# Varying a minibinder against a DUF6036 domain-containing protein

The target is a DUF6036 domain-containing protein from the Terrabacteria group.

Target sequence: MKREELEHILRAAATIARDEDIRVVGSQAILGSFGEDELPEAAHASIEVDVTFYDDPHNDKSDAVDMHIGEGSAFHELHGYYAQGVDISVAHLPNGWKNRVTVYTGDAANGARAHCLDPHDLVVSKLVAGRDKDFEFAHALLAQGLVGAQILIERAVQLPDAPEGERVKAWVTGWVKKHQPTGR

Starting minibinder: VSRALARALIEILRAIIDALSESNGGYYARYRRSRKGRRRRDRPSADYYIVSFLVFILILLDDYLRR

Predicted starting complex, target first:
Amino acid sequence: MKREELEHILRAAATIARDEDIRVVGSQAILGSFGEDELPEAAHASIEVDVTFYDDPHNDKSDAVDMHIGEGSAFHELHGYYAQGVDISVAHLPNGWKNRVTVYTGDAANGARAHCLDPHDLVVSKLVAGRDKDFEFAHALLAQGLVGAQILIERAVQLPDAPEGERVKAWVTGWVKKHQPTGR
Amino acid sequence: VSRALARALIEILRAIIDALSESNGGYYARYRRSRKGRRRRDRPSADYYIVSFLVFILILLDDYLRR
């Protein structure tokens, strides 16, 4: 999606939740670091923004967002994009990810602030999920040089679950062997 | 429409939305169950449609007045 569309979702979510500090996870968190013109199609094609909140111990804010501007809502039908309210626990993230978030805002966000995952932490979380679209997302960013394979490996070993870390590391190593042959 | 009038309308809509949402205390819990699994016999209540419409109008009003 475009940054202006993300900003619209942020404004709507902040109004619904009465909370202007919105965590953005999932693929469109990448818009915190890169504009849509800087991204390959596979990295910004989604019309879904996955959001959560810092102050939401019972997920009431995320559930309200999901209900009112989620998939199948009137908002989605009118605008062609939507939010999904999620729990942060559904994202498997490297240790230290909280210190690497990028705060994004723009004029259309009307004071709402997106706390977006760092691109490398985002790609690692996608590789843990391991759906075909997640691998396509990771490939697209790696092939464009927007994320570094060595940094991805370093983040993979910071995952709390060591078997997940090893699987992600193996995938990135295999990608490098296929796409970045040595010494040529 | 003046900014002061628009803010007053938003506050009135907010109060109505809050009152309707609180009176239907199972509202978000029922939505969470529906999101997890298919519930063909579980239809949203009339309050769900009213609240959804009012929130939709609130967001449109906010969009119109963001400048």

Every structure and binding outcome here is a computed prediction, and none comes from an experiment.

## Around the target's Arg18 and Leu78

The first variant combines R14I, D18W, Y31R and F56M. On the binder's helix 1, Arg14 hydrogen-bonds to the backbone of target Thr15 and lies against the like-charged target Arg18, with which binder Asp18 forms a salt bridge. Tyr31, on helix 2, rests on target Met67, and Phe56, on helix 3, on target Ala74 and Leu78.

Compared with the starting design, this variant is predicted to bind worse. It has no reliable docked structure, so its contacts are unknown. Giving up a salt bridge and two aromatic side chains may be the cost, but the mutations cannot be separated.

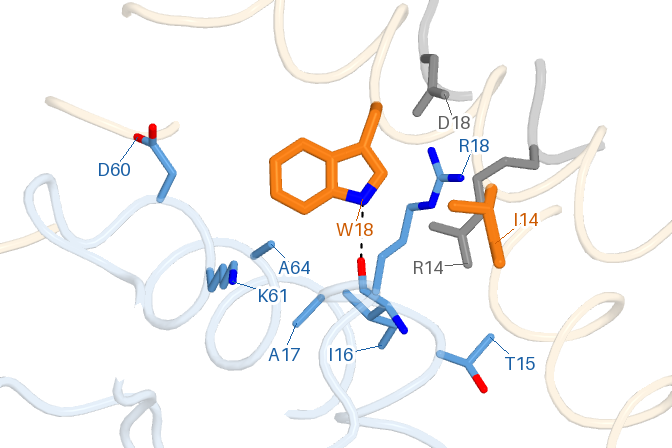
D18W and R14I near target Thr15 and Arg18, with old side chains in gray, new ones in orange and target residues in blue. Here and below, any dashes link polar atoms that lie close in one sampled model; a bond that most other predictions lack is treated as absent in the text.

The next variant carries D18L, F56A, D62F and D63E. Besides Asp18 and Phe56, it replaces two aspartates on helix 3. Binder Asp62 hydrogen-bonds to target Thr15, while binder Asp63 sits against target His8, hydrogen-bonds to it and pairs with target Arg11.

Judged against the starting design, its predicted hold is looser, and it too is set aside. Again no dependable complex emerges. Leucine and phenylalanine cannot repeat the aspartates' polar bonds, and alanine covers far less surface than Phe56, so several losses may add up.

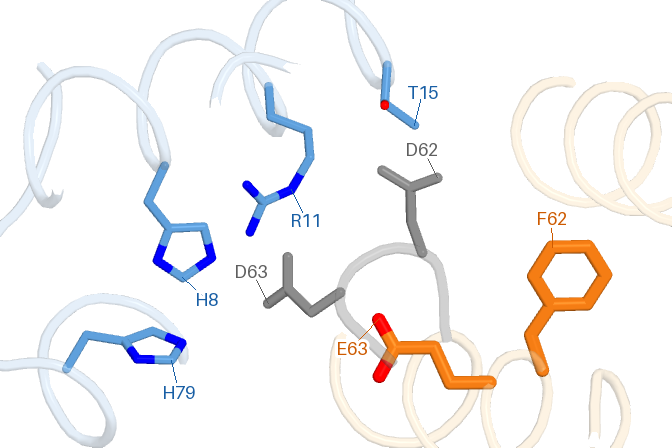
D63E and D62F beside target His8, Arg11, Thr15 and His79, with the variant laid onto the earlier design's pose.

## Helix 3 and the target's His8 to Ile16

R14M, I59L and R66N come next. Binder Arg14 lies by target Thr15 and Arg18, and Ile59 fits against target Ala12, Ile16 and Phe75. Binder Arg66 touches target Ala108 and Arg11, another close meeting of positive charges.

The way I read the prediction, this set is a large gain for binding, and it becomes the best design so far. Met14 still lies along target Arg18, Leu59 meets target Ala12, Thr15 and Ile16, and Asn66 touches target Arg11 and hydrogen-bonds to target Asn110. Elsewhere, binder Tyr28 loses contact with target Asp63, and binder Asp62 loses its bond to Thr15. Relief of repulsion at both target arginines is a plausible explanation, although the leucine may contribute too.

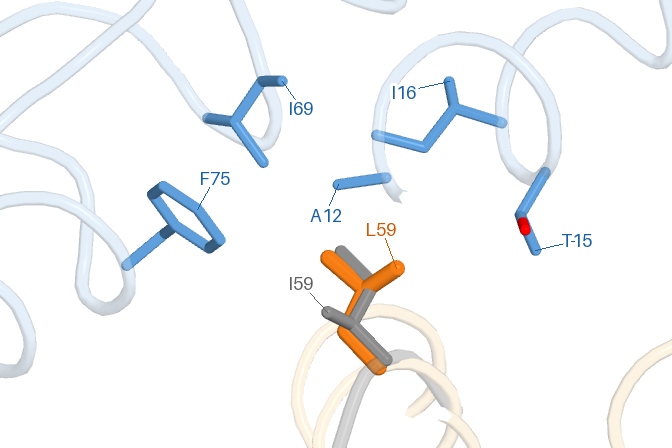
I59L among target Ala12, Thr15, Ile16, Ile69 and Phe75.

D18E and L59Y then lengthen the binder acid that pairs with target Arg18 and enlarge the side chain resting on target Ala12, Thr15 and Ile16.

Predicted binding goes down sharply, and neither mutation is kept. The variant cannot be placed on the target with any certainty. Tyrosine may be too bulky and polar for the leucine's site, or glutamate may put its charge in the wrong place.

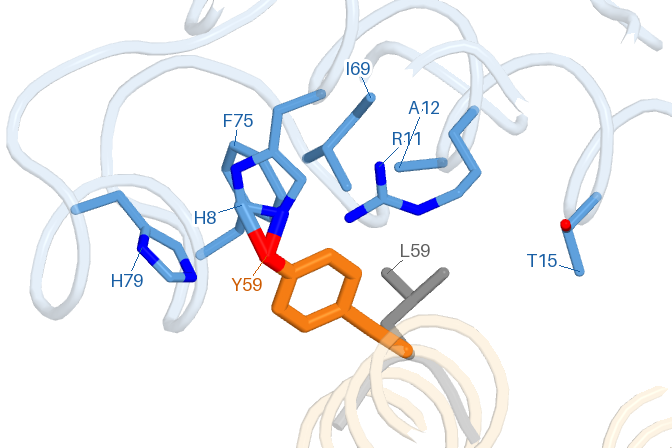
L59Y with nearby target residues, including Ala12, Thr15, Ile69 and Phe75.

Another variant pairs R35E with D63T. Binder Arg35, on helix 2, has no lasting target contact in this design, whereas binder Asp63 engages target His8 and Arg11.

This variant should, by prediction, bind much less tightly than the best design so far. No trustworthy structure results. Threonine cannot form the salt bridge to Arg11, which makes it the natural suspect, but the charge reversal at position 35 may also matter.

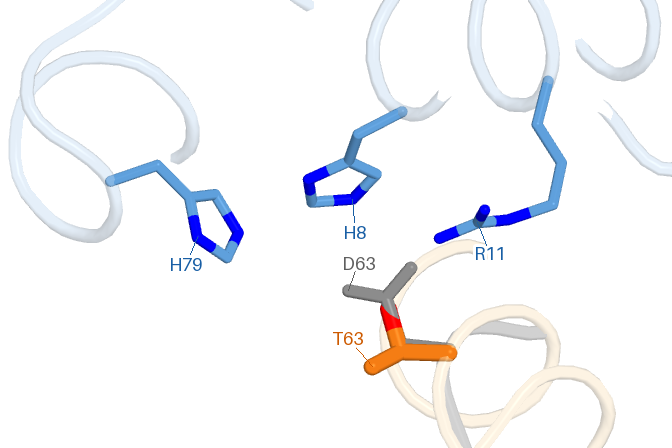
D63T next to target His8, Arg11 and His79.

R33H, L59V and N66Q follow. Binder Arg33 has no regular partner on the target, Leu59 sits on target Ala12, Thr15 and Ile16, and Asn66 touches target Arg11 and hydrogen-bonds to target Asn110.

Introduced into this binder, the trio is a large predicted setback and is dropped. His33 stays out of the interface, Val59 touches target Ala12, Ile16 and Phe75, and Gln66 keeps its neighbors but loses the hydrogen bond. Binder Arg35 gains a salt bridge to target Asp66, and binder Asp62 bonds to Thr15 again, evidently without compensating. Valine may underfill the site, and glutamine may be too long to bond with Asn110.

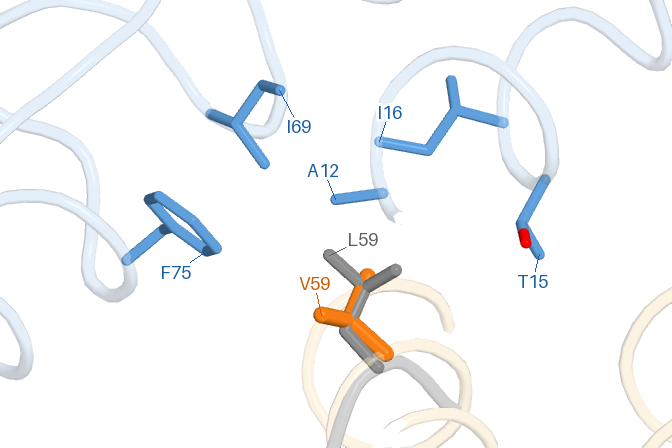
L59V among target Ala12, Thr15, Ile16, Ile69 and Phe75.

## The target's Met67 and Arg11

Y31W, D62S and D63G alter two parts of the interface. Binder Tyr31 only grazes target Met67 in the best design so far. Binder Asp62 and Asp63 both form salt bridges with target Arg11, and the latter also bonds to His8.

Set against that design, the variant's predicted binding is far worse, and its position on the target is unresolved. Removing both acids probably leaves Arg11 without a counter-charge. Glycine also tends to destabilize helices, and the tryptophan's share is unknown.

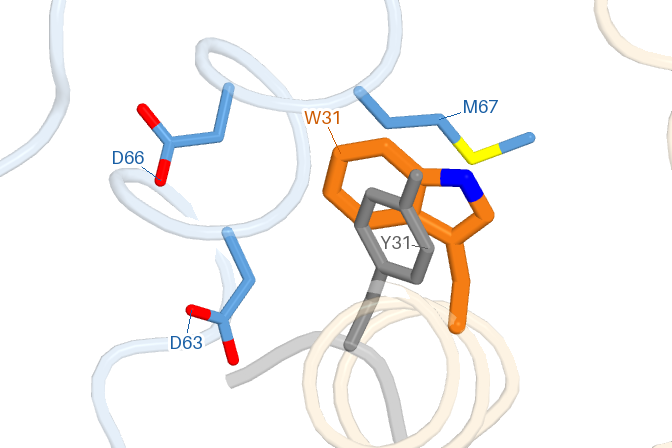
Y31W near target Asp63, Asp66 and Met67.

Y27F and Y31Q replace two tyrosines on the binder's helix 2. Tyr27 lies against target Met67, which Tyr31 just brushes.

Judged against the best design so far, this variant's modelled hold is firmer, and both mutations are carried forward. Phe27 and Gln31 each rest on Met67, and binder Tyr28 regains contact with target Asp63. A plain aromatic ring suits methionine's nonpolar side chain, and a slimmer residue at 31 may let the helix settle closer. Either mutation could be responsible.

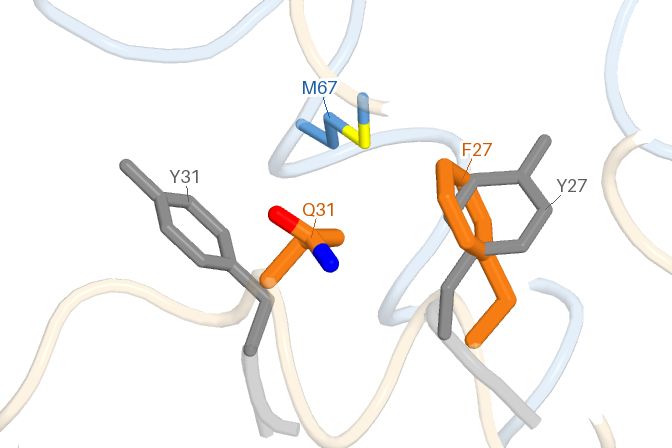
Y27F and Y31Q beside target Met67.

The next set is M14H, I16R, L20I and Y48F. Binder Met14 lies along target Arg18 and hydrogen-bonds to it through the backbone. Binder Ile16 and Leu20 make no consistent target contact, and Tyr48, on helix 3, leans on target Met67.

As I read it, the set makes no real difference to predicted binding, so it is not adopted. His14 touches target Thr15 and Arg18, Phe48 stays on Met67, and the other two remain uninvolved. Binder Arg32 adds a salt bridge to target Asp66 and a hydrogen bond to the backbone of target Gly85. Extra contacts therefore need not mean a better design, though gains and losses could be cancelling.

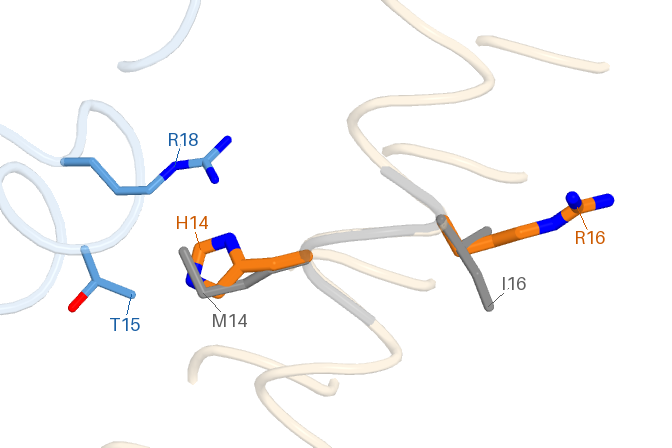
M14H and I16R, with target Thr15 and Arg18.

A8E, S21V, R41P and Y48V are then tried together. Binder Ala8 and Ser21, on helix 1, and Arg41, in a loop, have no persistent contact with the target. Only Tyr48 does, at Met67.

Predicted binding goes up, and this variant becomes the best design so far. Glu8, Val21 and Pro41 remain outside the interface, while Val48 scarcely reaches Met67, so the contacts do not explain the gain. An effect on the binder's own fold, such as proline stiffening the loop, is one possibility.

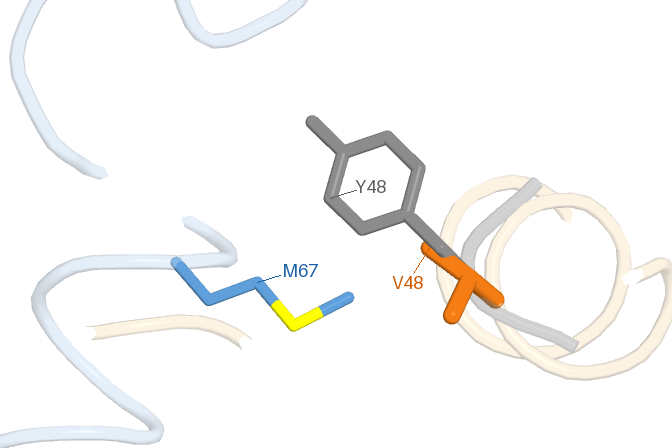
Y48V next to target Met67.

## Charged residues at the target's Asp66 and Arg11

R35H and D63Q each remove a charge. In the best design so far, binder Arg35 forms a salt bridge with target Asp66, and binder Asp63 still engages target His8 and Arg11.

The variant is expected to bind less tightly and is not kept. His35 only skims target Gln84, and Gln63 makes glancing contact with target His8, Arg11 and His79. Binder Arg33 takes over the pairing with Asp66, and binder Asp62 bonds to Thr15. With that pairing replaced, the likelier cost is at position 63, where glutamine reproduces neither the hydrogen bond nor the salt bridge.

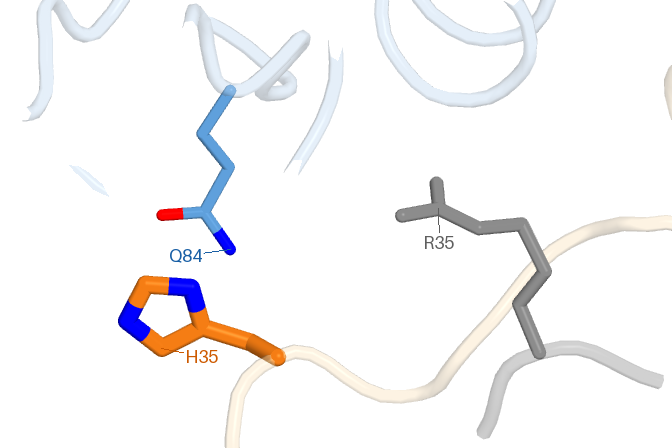
R35H near target Gln84, with the old binder laid onto the new pose.

A4E and R35K change binder Ala4, which has no stable target contact, and the same Arg35 that pairs with target Asp66.

In this binder, the pair is a neutral change for predicted binding, and the best design so far stands. Neither Glu4 nor Lys35 keeps up a contact with the target. The salt bridge thus seems dispensable, which suggests that position 63 mattered more in the earlier variants that changed both 35 and 63.

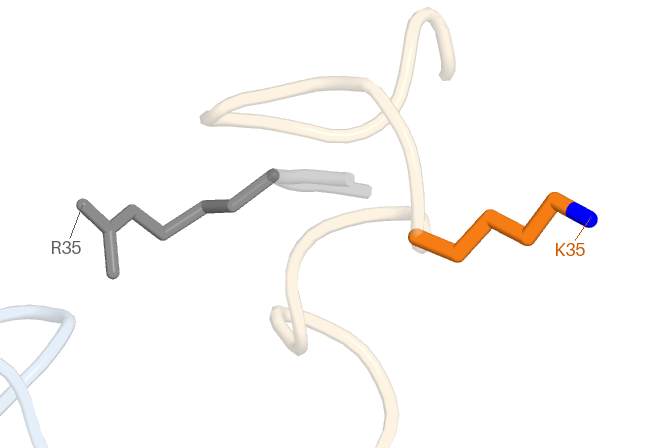
R35K, with the old binder laid onto the new pose and no target residue close enough to be drawn.

## Along the target's His68 and Leu78

Y28T, V48T and V51H all lie near target Met67 and His68. Binder Tyr28 spans target Asp63, Ala64, Met67 and His68 and hydrogen-bonds to the histidine. Binder Val48 lightly touches Met67, and Val51 does the same at His68.

Compared with the best design so far, predicted binding is far worse. Thr28 keeps the other neighbors but loses His68, which His51 now lies against, while Thr48 still only grazes Met67. Binder Phe27 and Gln31 come away from Met67, and Arg32 no longer rests on target Asp63. The tyrosine may seat this whole stretch of helix 2, though the larger His51 could also be displacing it.

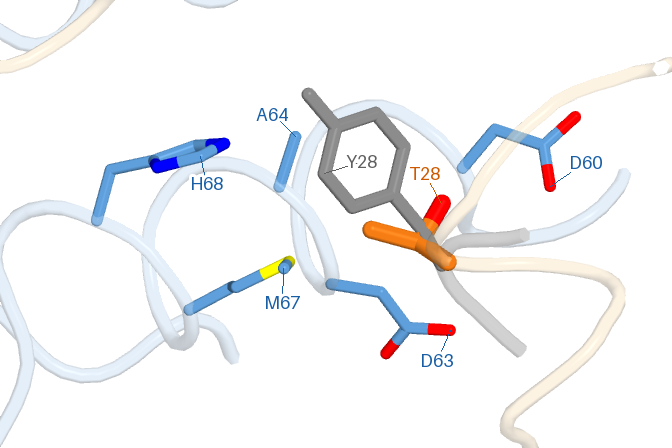
Y28T with target Asp60, Asp63, Ala64, Met67 and His68.

L58A, L60I and D63P all fall on the binder's helix 3. Leu58 covers target Thr15, Leu60 just reaches target Leu78, and Asp63 bonds to target His8 and Arg11.

Judged against the best design so far, the predicted hold is much looser, and no convincing complex forms. Proline removes the charge and is likely to distort the helix, while alanine offers Thr15 little surface.

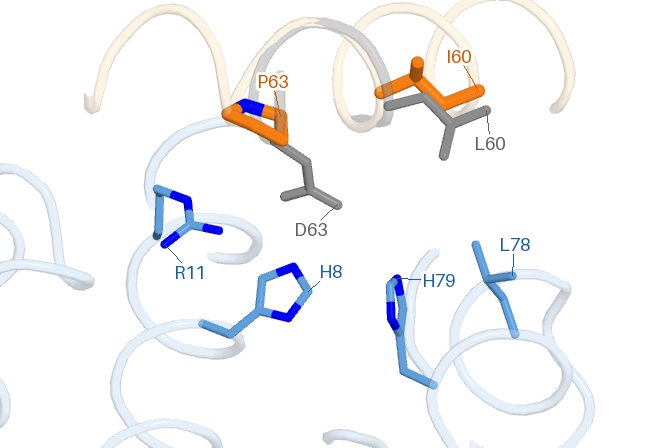
D63P and L60I near target His8, Arg11, Leu78 and His79.

D18E, F56H and D63R alter the binder's salt bridge to target Arg18, its ring on target Ala74 and Leu78, and its bonds to target His8 and Arg11.

The way I see it, this is a large predicted loss for binding, and the variant is set aside. Its binding arrangement is too uncertain to read. Arginine at 63 would presumably repel target Arg11, and histidine is a polar substitute on a nonpolar patch, but no single mutation can be blamed.

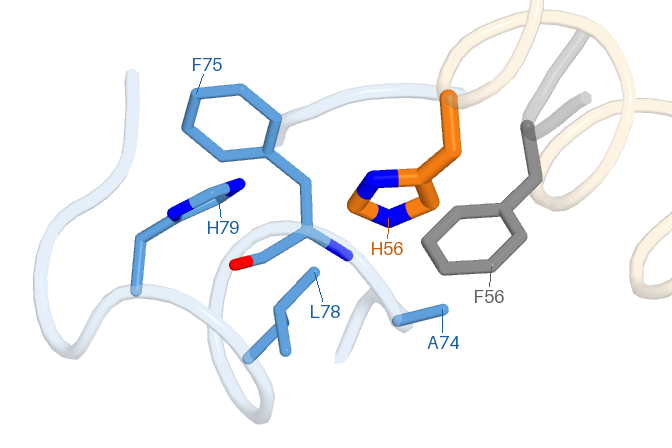
F56H beside target Ala74, Phe75, Leu78 and His79.

## What the target wants from a binder

The best design overall carries A8E, R14M, S21V, Y27F, Y31Q, R41P, Y48V, I59L and R66N. It is predicted to bind far better than the starting design, and its interface is modelled with confidence.

Final sequence: VSRALARELIEILMAIIDALVESNGGFYARQRRSRKGRRRPDRPSADVYIVSFLVFILLLLDDYLNR

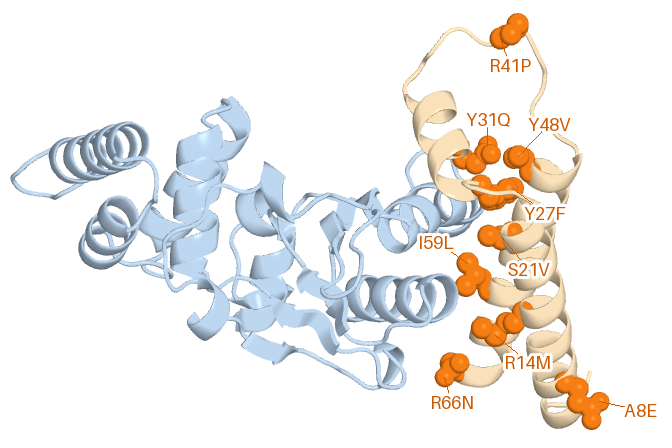
The whole final complex, with the target in pale blue, the binder in pale orange and side chains that differ from the start as orange spheres.

Every variant changes several residues, so these preferences are inferences. The predictions favor acidic or neutral partners for the target's arginines. Binder Asp63 has the strongest case, since it engages target His8 and Arg11 and every variant replacing it fares worse, even with glutamate. Binder Asp62 also pairs with Arg11, and Asp18 with target Arg18. Next to these, the predictions favor uncharged residues, with methionine or perhaps histidine at 14 and asparagine at 66, within bonding reach of target Asn110.

On the nonpolar surface, they favor a mid-sized aliphatic residue, leucine, at binder position 59 against target Ala12, Thr15 and Ile16, and phenylalanine at 56 against target Ala74 and Leu78. Binder Val55 and Leu58 complete that face. Around target Met67 and His68, they favor binder Tyr28 flanked by Phe27 and Gln31, with Arg32 pairing with target Asp63. Binder position 48 needs no aromatic ring, and the salt bridge from 35 appears optional.

The changes to avoid are positive charge facing target Arg11 or Arg18, loss of the binder's aspartates or of Phe56, a much larger or smaller residue at 59, a short one at 28, and glycine or proline within helix 3.